# Shaping a Helical Minibinder Against a DUF1450 Protein

Our target was a DUF1450 domain-containing protein, and the sequence used may cover just one domain of it. The site combined its N-terminus, hydrophobic residues on its strands, and glutamates in the surrounding loops and helix.

Here is the target: MGIILVEICEGSLINAIDVEAELESQYPEVAVISNECLMSCGLCTYSPFAIVNGKRVFAETPGACLEKIKAAIEAELKNLL

We started from this 65-residue, two-helix minibinder: VNNDIKRRIIEDIIRNATRVIKLVIEKGIKKIKRGKSARAVIAKASRKIRKIIRVISDKIRAVLN

In the starting complex, both binder helices gathered around the target's I3. Helix 1 ran from target M1 past I33 toward E10 and E36, while helix 2 faced target E20, E24 and the loop holding P28 and E29.

Every structure and outcome here was computed, and none came from a binding measurement. Each round mutated the best design so far, which we will call the baseline, and was compared with it.

## Round 1: N16→Y + K44→Q

We began with N16→Y + K44→Q, and the pair was predicted to be strongly deleterious. On helix 1, N16 had rested against target I3 and hydrogen-bonded to its backbone. On helix 2, K44 had formed a salt bridge with target E20.

The mutant could not be placed reliably. A bulky tyrosine may not have fitted where asparagine did, and glutamine offered no charge, but we could not separate those effects. The starting design remained the baseline.

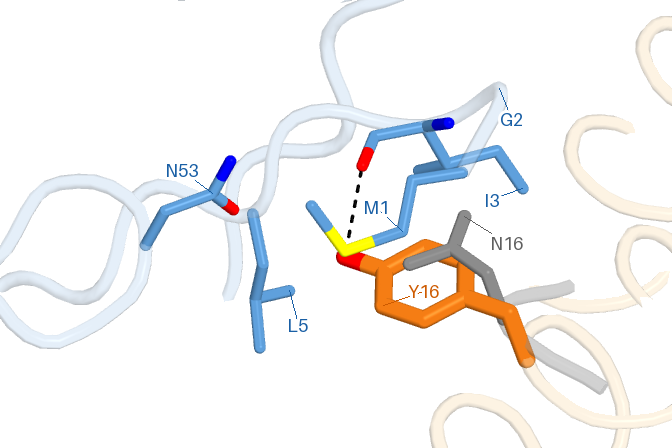
N16→Y is shown near target M1, G2, I3 and L5, with the old side chain gray, the new one orange and target residues blue. Dashes in these pictures mark polar contacts in a single prediction; the text goes by what most predictions agree on, which may be fewer bonds.

## Round 2: R19→E

The charge reversal R19→E, on helix 1, was predicted to be neutral. Arginine had only grazed target L5, and glutamate found no lasting partner. Binder R34 also lost its salt bridge to target E36, apparently at little cost. The baseline stood.

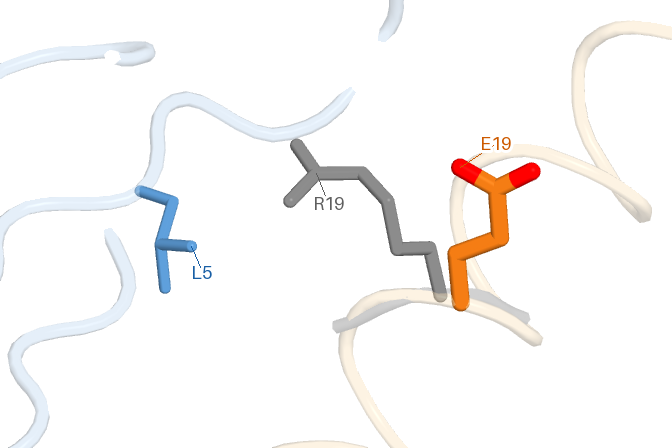
R19→E is shown beside target L5.

## Round 3: K51→R

With K51→R, on helix 2, the modelled interaction got stronger. Lysine had formed a salt bridge with target E24, hydrogen-bonded to the backbone of E24 and V30, and leaned on P28. Arginine kept the salt bridge and the V30 bond, but now lay against E24 and bonded to the backbone of P28.

Its broad, flat guanidinium group can donate hydrogen bonds in several directions, which probably suited this cluster of oxygen atoms. R51 was carried forward.

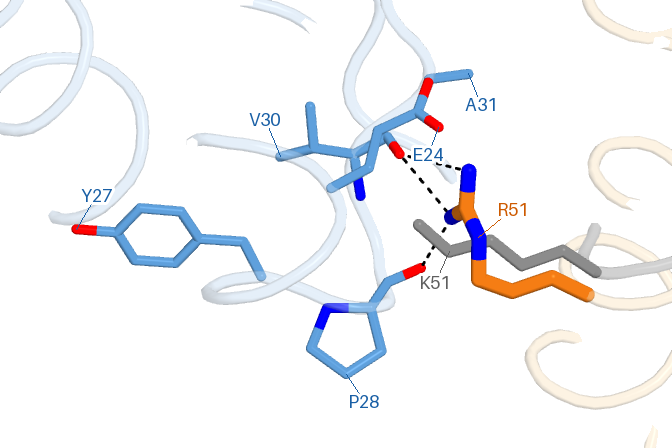
K51→R is shown among target E24, Y27, P28 and V30.

## Round 4: K48→S

K48→S, a turn earlier on helix 2, was disfavored by the calculation. Lysine had made salt bridges with target E20 and E24 and a hydrogen bond to the backbone of V32. Serine held none of these, presumably because it was both short and uncharged. K48 stayed.

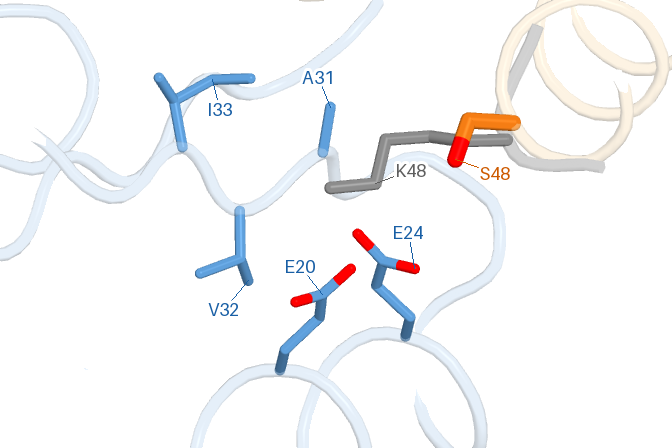
K48→S is shown with target E20, E24 and V32.

## Round 5: I9→F

Next came I9→F, which left the modelled interaction about as strong as before. Isoleucine, early in helix 1, had no regular contact with the target, whereas phenylalanine reached target M1. Chain ends are often mobile, so this extra contact may have been worth little. The mutation was not kept.

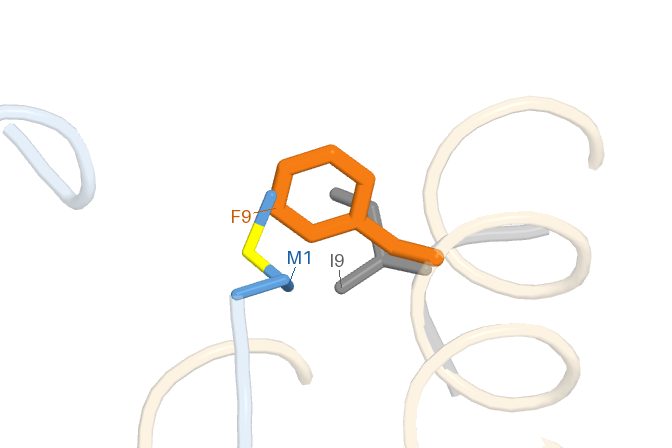
I9→F is shown next to target M1.

## Round 6: K44→H

The calculation was indifferent to K44→H. On helix 2, the salt bridge to target E20 became a hydrogen bond to the same residue, suggesting that a full positive charge was dispensable here.

Think back to round 1: this made N16→Y the likelier culprit there, although glutamine at binder position 44 was never tested alone. The baseline kept its lysine.

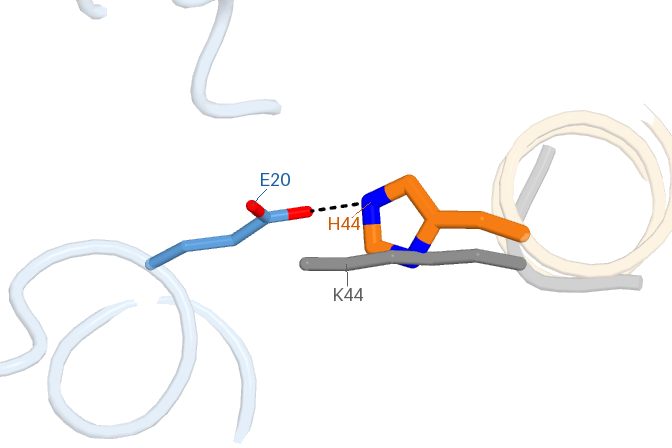
K44→H is shown with target E20.

## Round 7: R51→L

R51→L was expected to give a much weaker binder. Arginine had tied helix 2 to target E24 and the backbone of P28 and V30, and with leucine no trustworthy arrangement of the complex emerged.

Leucine's side chain carries neither charge nor hydrogen-bond donors, so the polar chemistry shared by lysine and arginine was probably what mattered. R51 was retained.

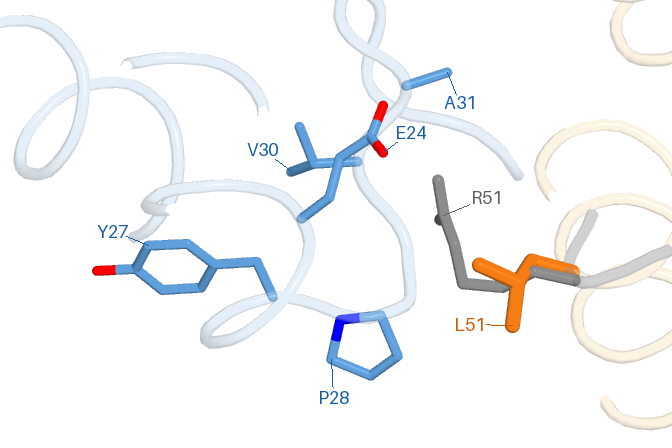
R51→L is shown among target E24, Y27, P28 and V30.

## Round 8: I56→Y

The modelled interaction got far weaker with I56→Y. Isoleucine, on helix 2, had nestled against target I3, while the tyrosine variant had no dependable placement. With several binder side chains already surrounding I3, there may have been no room for a large ring with a polar tip. The baseline was unchanged.

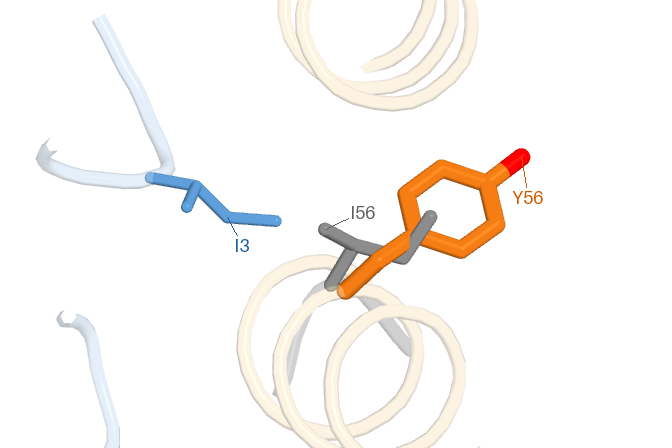
I56→Y is shown beside target I3.

## Round 9: L23→F + I52→V

Together, L23→F + I52→V were predicted to be deleterious. On helix 1, leucine had touched target L5, and phenylalanine extended that contact to E7 and I33. On helix 2, valine still met target I3, as isoleucine had. Elsewhere, binder K59 lost contact with target G2.

Notice that wider contact did not ensure a better prediction. The ring may have crowded the strands, or the smaller valine may have covered I3 less well. Neither mutation was isolated, and neither was kept.

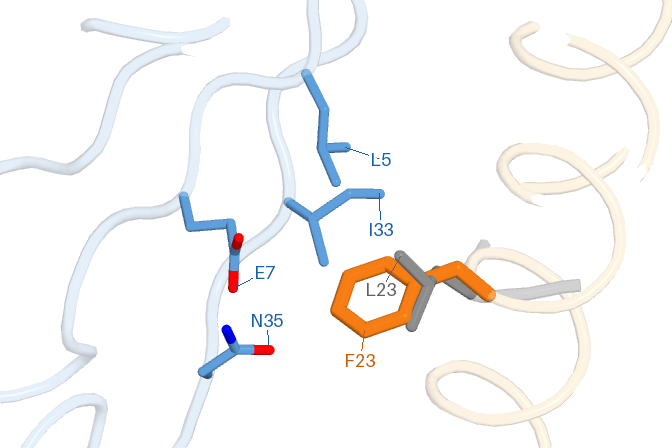
L23→F is shown with target L5, E7, I33 and N35.

## Round 10: I13→L + K31→D

The helix 1 pair I13→L + K31→D was predicted to be beneficial. Isoleucine had brushed target M1, and leucine brushed both M1 and G2. K31 had lacked a stable partner, while aspartate sat near target E10, where we would ordinarily expect repulsion.

Meanwhile, binder K27 gained a salt bridge to target E10 and contact with S34, giving up its hydrogen bond to N35. Perhaps aspartate, one turn away, helped to orient K27, but neither mutation could be credited alone. Both entered the baseline.

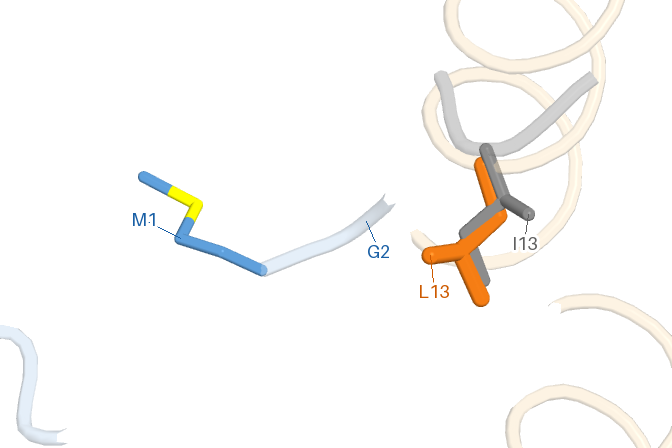
I13→L is shown near target M1 and G2.

## Round 11: K22→E

K22→E was neither favored nor disfavored by the calculation. This helix 1 position did not engage the target with either side chain, which probably explained its tolerance of a charge reversal. K22 remained.

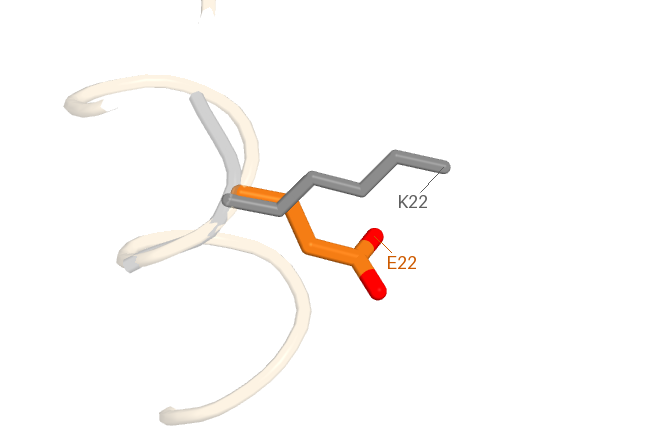
K22→E is shown with no target residue close enough to draw.

## Round 12: V1→S

With V1→S, the design was expected to be a much stronger binder. The residue sat in the loop at the binder's N-terminus, and neither valine nor serine made a persistent contact with the target. The contacts did not explain this large gain. S1 joined the baseline.

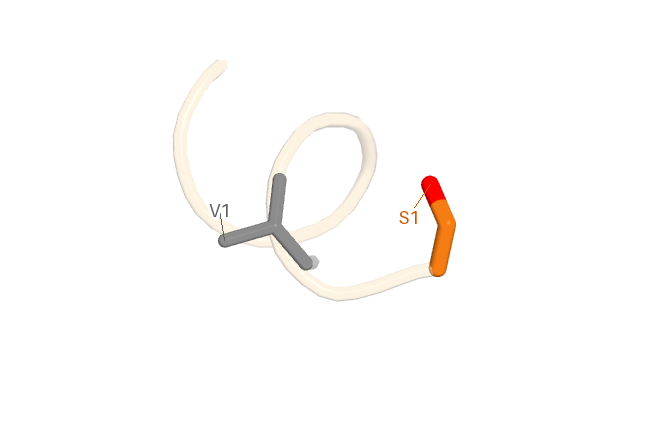
V1→S is shown with the old binder laid onto the new pose and no target residue near enough to draw.

## Round 13: V24→L

V24→L, on helix 1, made little difference to the modelled interaction. Valine had only skimmed target I33, and leucine settled against it more fully. However, binder L23 lost contact with target L5, and binder K59 lost both its packing and its backbone hydrogen bond with target M1. Gains and losses may have cancelled, and V24 stayed.

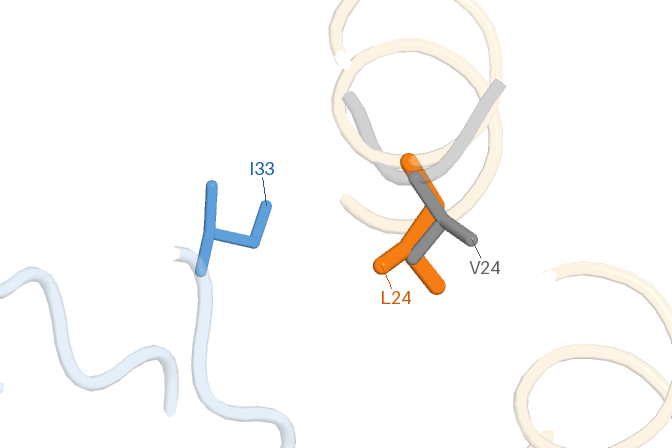
V24→L is shown beside target I33.

## Round 14: K48→H + K59→W

The calculation strongly disfavored K48→H + K59→W, both on helix 2. Histidine kept the hydrogen bond to the backbone of target V32 and bonded to E24, but the salt bridges to E20 and E24 were gone. K59 had lain against target M1 and G2 and bonded to the M1 backbone, whereas tryptophan touched M1 and L80 without that bond.

Binder L23 also lost target L5, and binder K27 lost its salt bridge to target E10. A cost for removing the charge at position 48 would agree with round 4, though tryptophan may have contributed too. Both mutations were dropped.

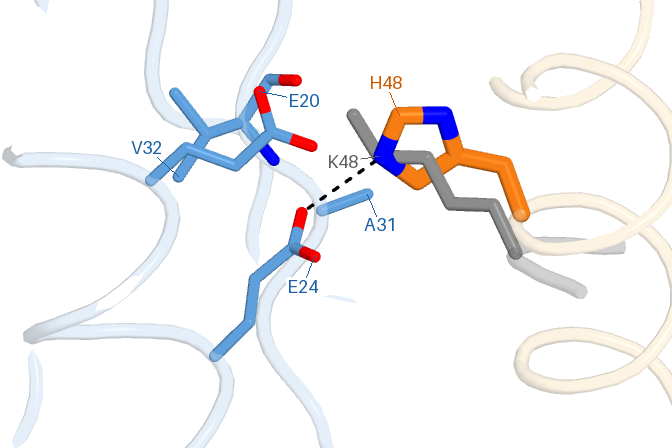
K48→H is shown with target E20, E24, A31 and V32.

## Round 15: G28→A

For G28→A, the prediction was neutral. Alanine generally suits a helix better than glycine, but neither residue held on to the target from this spot on helix 1, and no advantage appeared. The baseline stood.

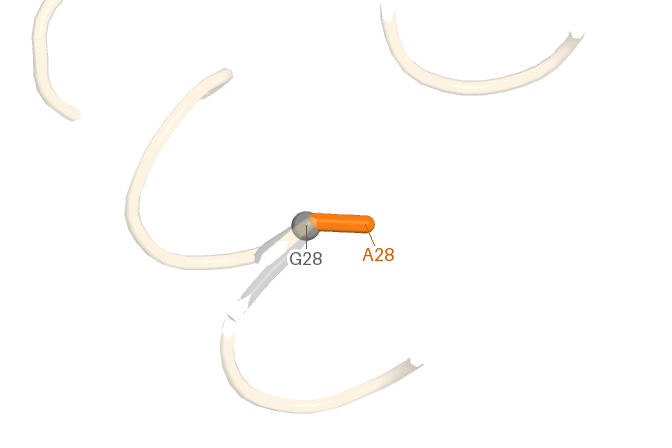
G28→A is shown with no target residue within drawing range.

## Round 16: R51→H + I56→M

The modelled interaction got weaker with R51→H + I56→M, on helix 2. Histidine preserved the hydrogen bond to the backbone of target P28 but lost arginine's links to E24 and V30. Isoleucine had sat against target G2 and I3, while methionine made no consistent contact.

Binder K59 gained a salt bridge to target E29, but binder L23 and V55 lost target L5 and P28, respectively. Histidine's shorter reach and methionine's flexibility were both plausible causes, and neither mutation was carried forward.

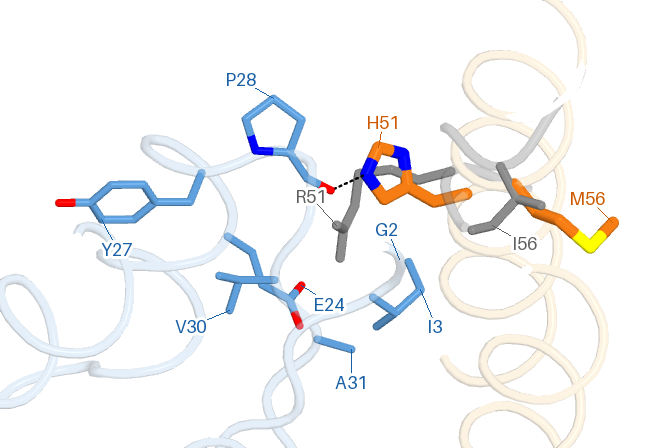
R51→H + I56→M are shown with target G2, I3, E24, P28 and V30.

## The resulting design: V1→S + I13→L + K31→D + K51→R

The best design overall was the baseline reached in round 12, and it was expected to be a far stronger binder than the start. Its interface was predicted with confidence.

Here is its sequence: SNNDIKRRIIEDLIRNATRVIKLVIEKGIKDIKRGKSARAVIAKASRKIRRIIRVISDKIRAVLN

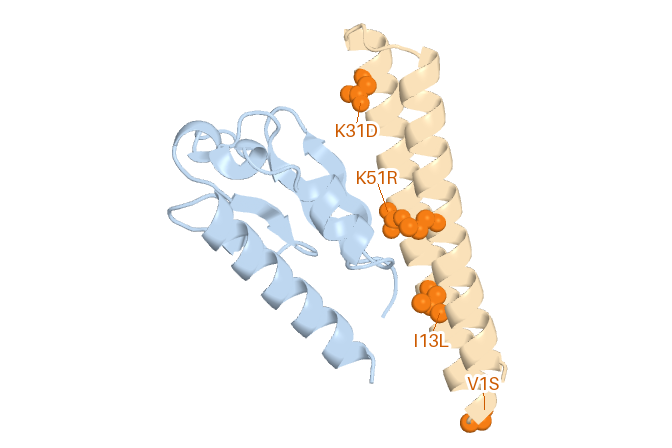
The whole final complex is shown with the target pale blue, the binder pale orange and the side chains that differ from the start as orange spheres.

## What this target wants from a binder

First, the predictions favored a snug fit around target I3, supplied by binder V20, I52, V55 and I56, with N16 hydrogen-bonding to the target backbone. Binder L13 and K59 covered the target's N-terminus, and L23 met target L5. Tyrosine at binder position 56 was strongly disfavored. Aromatics at 16, 23 and 59 also appeared in disfavored designs, though always alongside another mutation.

Second, they favored long, positively charged hydrogen-bond donors facing target E20, E24 and the neighboring backbone: lysine at binder position 48 and arginine at 51. Shorter or uncharged replacements there were the ones to avoid, while position 44 tolerated histidine. On helix 1, K27 and R34 paired with target E10, and R34 also with E36, although neither binder residue was itself mutated.

Finally, they favored S1, for reasons the contacts did not reveal, and L13 with D31 as a pair. Extra hydrophobic contact from binder position 9 or 24 brought no predicted gain. Above all, the predictions favored keeping compact aliphatic side chains around target I3 and long basic ones that reached both the target's glutamates and its backbone.